The target is an EfeO-type cupredoxin-like domain-containing protein from Halobacteriovorax. The binding site runs across several β-strands and their adjoining loops, mixing hydrophobic side chains with polar and charged ones.

Target sequence: MMAFNSYSLEDTYLQGEKFDNPERLQSVIVTHEGFYPKVIQLFSGETLRLFVTSTTNKPSCLTIPQKSIFLSANKGQVTESTVVFPRPGVYEVNCPVGGIKGKIVVQEHPLVRRERIRREIASEKRVKIWRPRDE

The starting design is a helical minibinder of 72 residues: SDEAEDKAIAKVFKAKYQNDLKTAEEYREFVDEAVKFLRENGLDELAEIVEKLFNAFGQHIFPDELAEEEEG

A model of the two together, with the target as the first chain:
């Protein structure tokens, strides 16, 4: 049953990130005034696990358009979801129904930054050693 | 009112964020205190909603210790 055919690049990339990255947990309440909390912070590569409910009588939602995430938010009902943010950035969270907005701020993980700096140093040494030989 | 609910939710989430709840006992106590706070402020429906939310969260973190198994 196991095939050693390479996964697609996209599939392999997603699987590796899930196995290597810690899970960040966040409870969210949707209200008439907006999301609580309004800002969620995490590091790149983390998996965000959301627990979402609502205090409003009208059906509401939590969406992350850049991740194609849509969660229903119904009064007193808890909806769960997970999503991975491999790249740093600011991701909009919203619900168009109520015009409410929030954001997810993703920062570069310190360990990823250390590895990037290490590779940059090694790359500089390679360029420094290189000599043209066509003369 | 909606304003009172928003302020109470903000206090509860600020307290949750600021506390380092490392054990199931600490978490259970926090939830109980949050629910009590909300009920003392006349926000019984909100207290129920918050309790369900935080229990679901807690059961994910401490699955063996916060599971709801109460049958008489």
């Amino acid at each position: 049953m196991m095939a050693f055919n390479s996964y697609s690049l996209e599939d392999t990339y997603l699987q590796g990130e899930k196995f290597d990255n810690p899970e960040r947990l966040q409870s969210v309440i949707v209200t008439h005034e907006g999301f609580y909390p309004k800002v969620i912070q995490l590091f790149s590569g983390e998996t965000l696990r959301l627990f979402v409910t609502s205090t409003t009588n009208k059906p509401s939602c939590l969406t992350i358009p850049q991740k194609s995430i849509f969660l229903s938010a119904n009064k007193g009902q808890v909806t769960e979801s997970t999503v991975v943010f491999p790249r740093p950035g600011v991701y909009e969270v919203n619900c168009p129904v109520g015009g409410i907005k929030g954001k997810i701020v993703v920062q570069e993980h310190p360990l990823v930054r250390r590895e990037r700096i290490r590779r940059e140093i090694a790359s500089e040494k390679r360029v420094k050693i290189w000599r043209p030989r066509d003369e | 009112s909606d304003e009172a609910e928003d302020k109470a939710i903000a206090k509860v989430f600020k307290a949750k964020y600021q506390n380092d709840l490392k054990t199931a006992e600490e978490y259970r106590e926090f939830v109980d205190e949050a629910v009590k706070f909300l009920r003392e402020n006349g926000l019984d429906e909100l207290a129920e909603i918050v309790e369900k939310l935080f229990n679901a969260f807690g059961q994910h973190i401490f699955p063996d210790e916060l599971a709801e198994e109460e049958e008489g």

All structures and binding outcomes here are computational estimates, and none has been checked by experiment. Each mutant is built on the best design so far, called the reference, and compared with it. Changes are always in the binder, which meets the target through helices 1 and 3.

## Mutant 1: A56→S

A56, in helix 3, rests against target V78. Serine here is predicted to destabilize the complex severely, and no reliable binding mode emerges. The added hydroxyl is small, but it may be costly to strip of water beside a hydrophobic side chain.

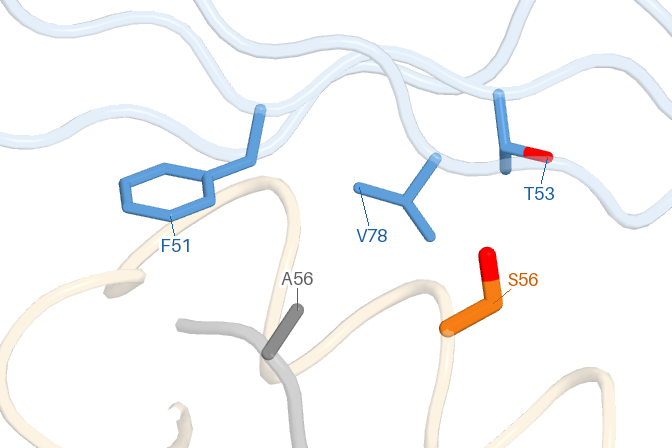
A56→S laid onto the reference pose, with the old side chain gray, the new one orange, and target F51, T53 and V78 blue. Dashes in these pictures mark polar contacts in a single prediction; the description keeps to bonds found in a majority of the models.

## Mutant 2: I49→L

I49, in helix 3, sits among target T53, T55, K75 and G76. The leucine mutant is expected to be a weaker binder. L49 keeps the loop contacts but loses target T53, although binder L53 picks up target V52. Since the two side chains are isomers, shape is the likely issue: isoleucine branches closer to the backbone.

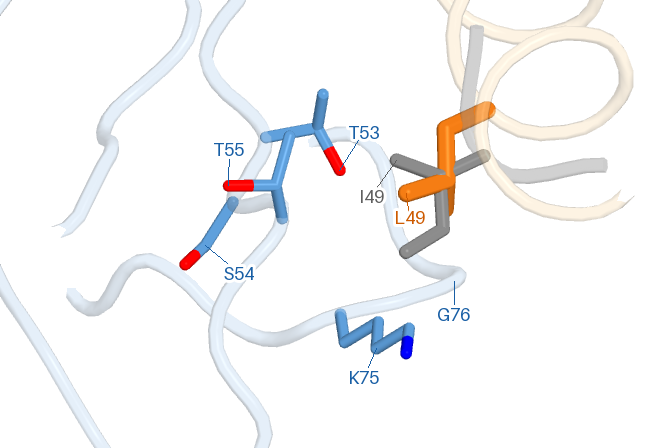
I49→L among target T53, T55, K75 and G76.

## Mutant 3: L53→V + A56→K

L53 lies mid-interface on target S27, I29, F51, T53 and V78, and A56 shares target V78. Together the changes are computed to be highly unfavorable, leaving the binder without a trustworthy placement. Valine may leave a cavity, while lysine brings bulk and charge to a hydrophobic spot. Either could be responsible.

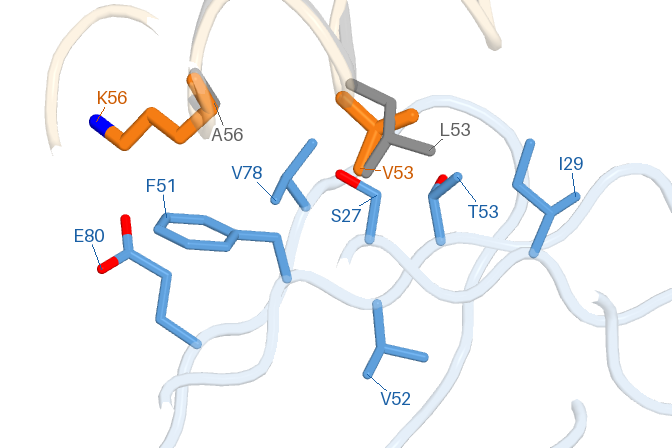
L53→V + A56→K facing target S27, I29, F51, T53 and V78.

## Mutant 4: D6→T + K16→A + L53→Y

In helix 1, D6 lies against the similarly charged target E33 and K16 only grazes target S27, while L53 covers the central strands from helix 3. This combination is predicted to be very damaging, and no convincing complex forms in the model. Tyrosine could be too large and polar for the leucine's place, but its effect cannot be separated from the others.

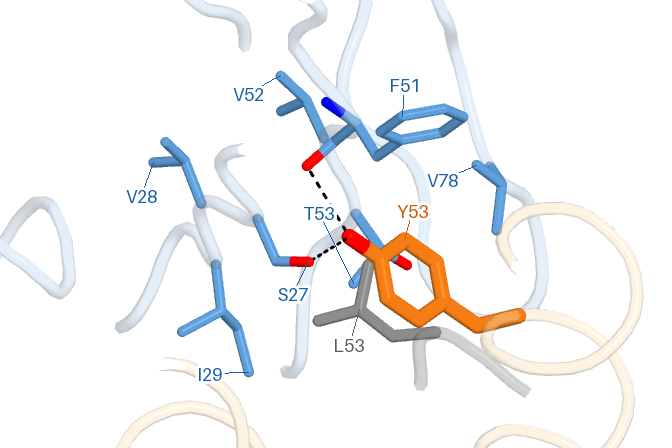
L53→Y with target S27, I29, F51, T53 and V78.

## Mutant 5: E5→F + K52→H + F54→Y

E5, in helix 1, brushes target T55. In helix 3, K52 skims target G76 and V78, and F54 leans on target S27. A much weaker binder is expected, with no dependable docking arrangement. Larger aromatic groups might disturb how the helices sit, but the modest original contacts do not explain so large a loss.

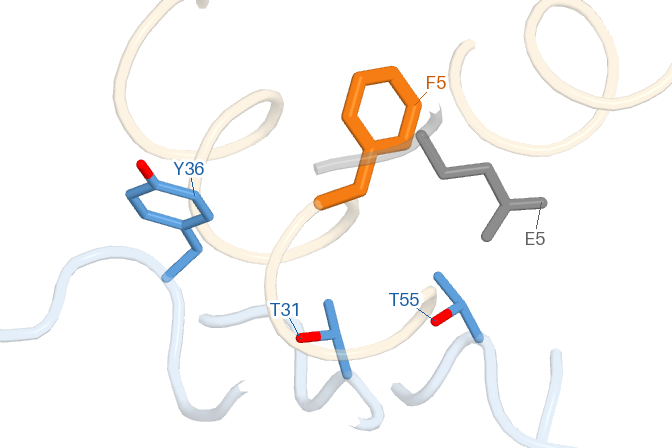
E5→F superimposed on the reference pose, near target T31, Y36 and T55.

## Mutant 6: F13→M + I49→Y + V50→F

F13, in helix 1, covers target S27, I29, Y36 and P37. I49 spans target T53 and the nearby loops, and its neighbor V50 just reaches target I29. The changes are predicted to destabilize the complex greatly, and the binder's position becomes uncertain. Removing one broadly packed ring and crowding two others into helix 3 are both plausible causes.

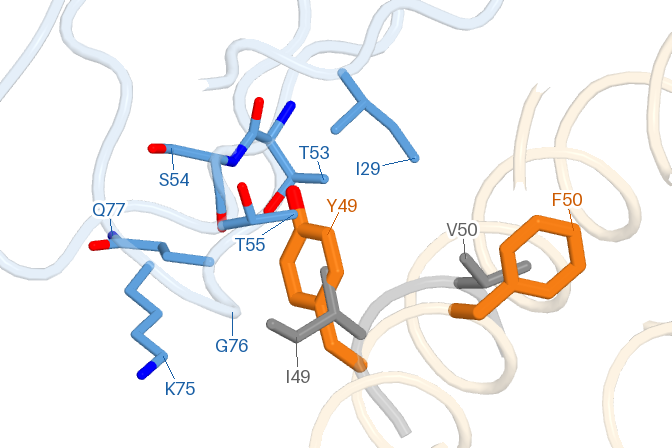
I49→Y + V50→F overlaid on the reference pose, with target I29, T53, T55, K75 and G76.

## Mutant 7: A10→E + Y17→Q

Both positions are in helix 1, where A10 touches target Y36 and Y17 has no consistent target partner. The pair is computed to be highly favorable and becomes the reference. E10 still lies on target Y36, and Q17 also lacks a steady contact. Elsewhere, binder D6 gains contact with target Y36, and binder N19 hydrogen-bonds to the backbone of target L25. Helix 1 may settle better, though neither change can be credited alone.

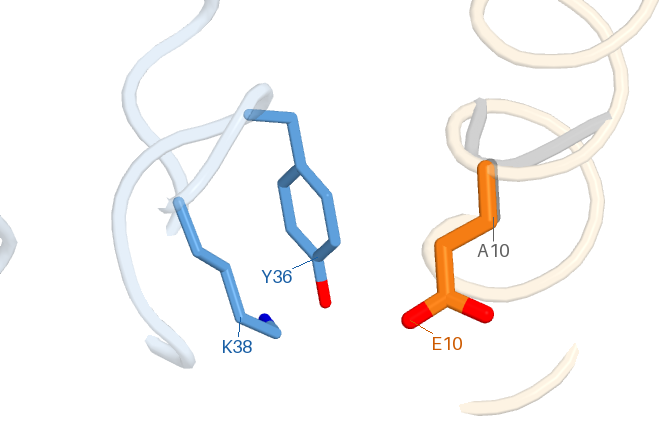
A10→E beside target Y36 and K38.

## Mutant 8: E10→L + I49→V

E10 rests on target Y36, and I49 bridges target T53, T55, K75 and G76. The prediction is for a far weaker binder. L10 keeps its partner, but V49 retains only target T53, and binder I61 loses target L25. Valine seems too short to reach the loops, although losing the glutamate may also matter.

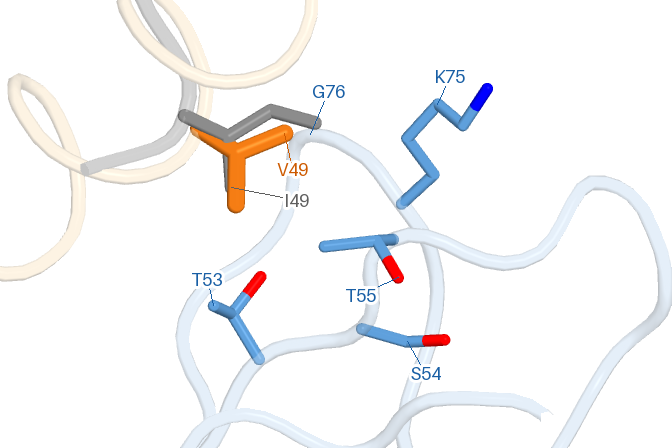
I49→V with target T53, T55, K75 and G76.

## Mutant 9: E45→Q + A56→S

E45, in helix 3, forms a salt bridge with target K75, and A56 now touches target F51 as well as V78. Changing both is predicted to be severely damaging. Q45 makes a hydrogen bond in place of the salt bridge, S56 loses target F51, and binder N19 loses its bond to the target backbone. Serine was already unfavorable alone, so the cost of removing the charge is unclear.

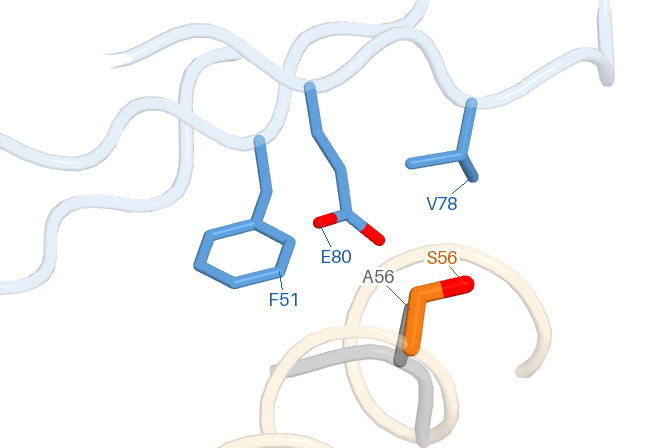
A56→S next to target F51, V78 and E80.

## Mutant 10: D6→E + L21→F + H60→R

D6 contacts target E33 and Y36, while loop residue L21 has no regular partner. H60, in helix 3, lies on target L25, R49 and F51, hydrogen-bonding to that arginine. The changes are predicted to stabilize the complex, and all three are carried forward.

R60 keeps the packing and forms a salt bridge with target E23, despite sitting near the positive target R49. E6 stays by target E33 but leaves Y36, and F21 makes no steady contact. Binder Q18 and N19 lose hydrogen bonds to the target. The salt bridge plausibly outweighs these losses, but it is not tested alone.

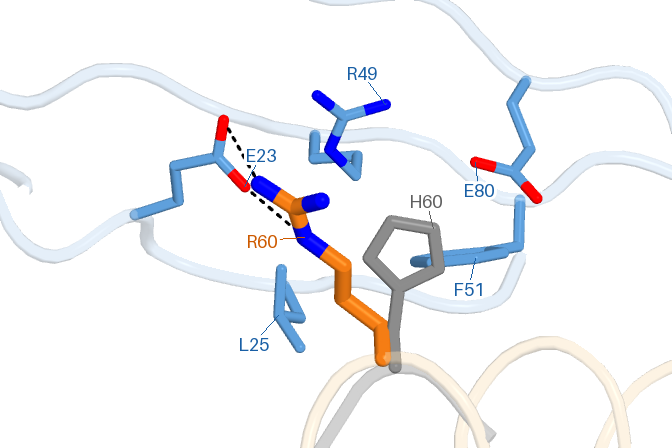
H60→R among target E23, L25, R49 and F51.

## Mutant 11: E6→W + F21→V + F57→Q

E6 abuts target E33, F21 is off the interface, and F57, in helix 3, covers target L25, Q26 and F51. The set is predicted to be tolerated without clear gain, so the reference stands. W6 spreads over target E33, F35, Y36 and K38, while V21 stays unengaged. Q57 keeps target L25 and F51 and hydrogen-bonds to target S27. The changes may each be neutral, or gains and losses may cancel.

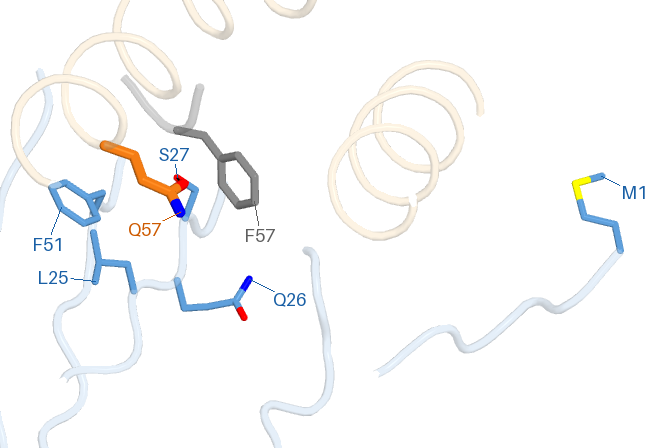
F57→Q near target L25, Q26, S27 and F51.

## Mutant 12: E45→W + R60→D

E45 and R60 form salt bridges with target K75 and E23, respectively. Replacing both is computed to be strongly unfavorable. W45 lies against target T55 and K75, while D60 pairs with target R49 but approaches the negative target E80. The binder shifts, with I9 losing target I29 and I49 losing target T53 and T55. The original charge pairs may help hold helix 3 in register.

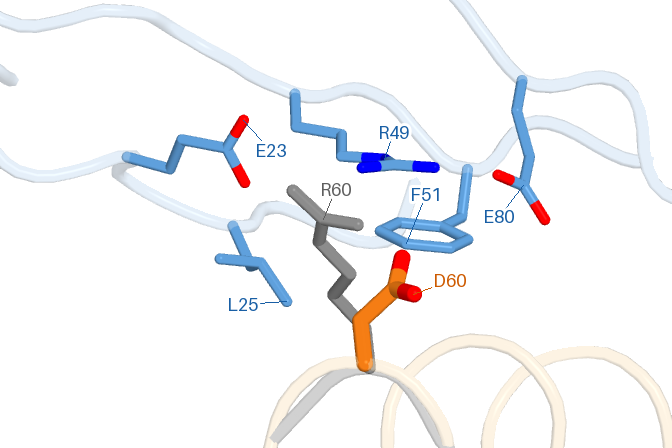
R60→D with target E23, R49, F51 and E80.

## Mutant 13: Y27→M

Binder Y27 belongs to helix 2 and has no lasting contact with the target. Methionine is expected to give a weaker binder. M27 is likewise off the interface, yet binder F13 loses target S27, while E6 gains hydrogen bonds to target T31 and Y36. These contacts offer no clear explanation; perhaps the tyrosine supports the binder's own fold.

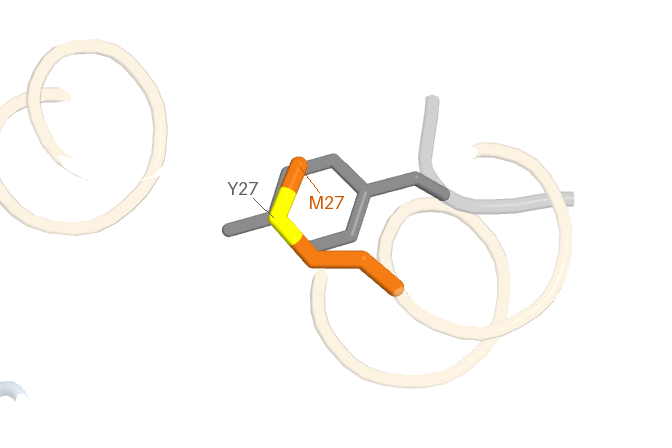
Y27→M, with no target residue near enough to show.

## Mutant 14: I9→V

I9, in helix 1, touches target I29 and Y36. Valine is predicted to be about neutral and is not kept. V9 holds only target Y36, and binder L53 also loses target I29, while E6 gains hydrogen bonds to target T31 and Y36. Either those bonds compensate or the lost packing contributes little.

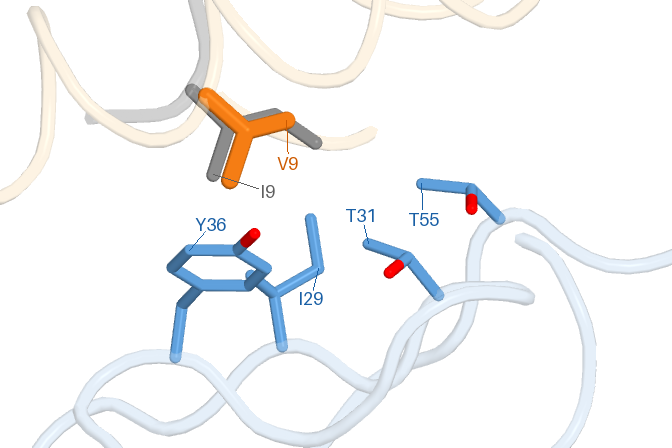
I9→V alongside target I29, T31 and Y36.

## Mutant 15: K16→H

K16, in helix 1, makes only glancing contact with target S27. Histidine is predicted to be advantageous and joins the reference. H16 hydrogen-bonds to that serine. Binder Q17 now touches target P37 and bonds to the backbone of target V39, and E6 bonds to target Y36, though I9 and L53 lose target I29. The compact ring probably positions a hydrogen-bonding group better than flexible lysine does.

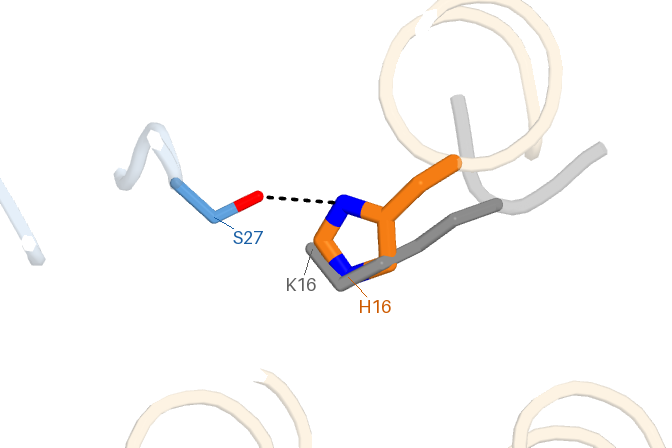
K16→H beside target S27.

## Mutant 16: Q17→D

Q17 lies against target P37 and hydrogen-bonds to target Q26 and the V39 backbone. Computed binding is essentially unchanged with aspartate, so glutamine stays. D17 keeps only the bond to target Q26, while binder E6 loses target Y36 and F13 loses target P37. These peripheral contacts appear dispensable.

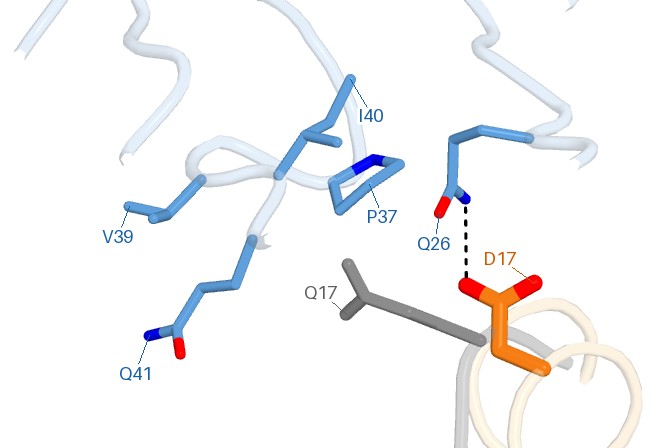
Q17→D near target Q26, P37 and V39.

## The resulting design

The best design is mutant 15, which carries D6→E + A10→E + K16→H + Y17→Q + L21→F + H60→R. It is expected to be a far stronger binder than the start, and its interface is modelled with confidence.

Final sequence: SDEAEEKAIEKVFKAHQQNDFKTAEEYREFVDEAVKFLRENGLDELAEIVEKLFNAFGQRIFPDELAEEEEG

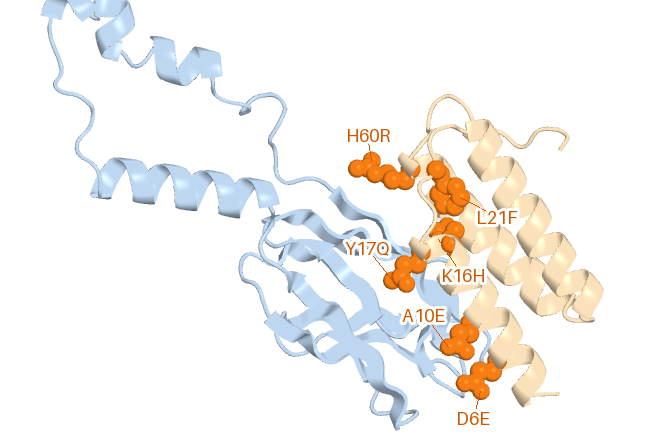
The final complex, with the target pale blue, the binder pale orange, and side chains that differ from the start as orange spheres.

The predictions favor a closely fitted hydrophobic face on helix 3: isoleucine at 49 between target T53 and the loops, leucine at 53 on the central strands, and alanine at 56 beside target F51 and V78. F13 extends this surface from helix 1, though it and L53 were only changed in combinations.

Around that core, the favored design pairs E45 with target K75 and R60 with target E23, places H16 on target S27, and carries E10 together with a polar residue at 17. Positions 6, 9, 21 and 57 appear to allow some variation. The predictions argue against reshaping the side chain at 49, putting a polar one at 56, combining size changes in the core, removing both flanking salt bridges, or assuming that a residue away from the interface, such as binder Y27, is free to change.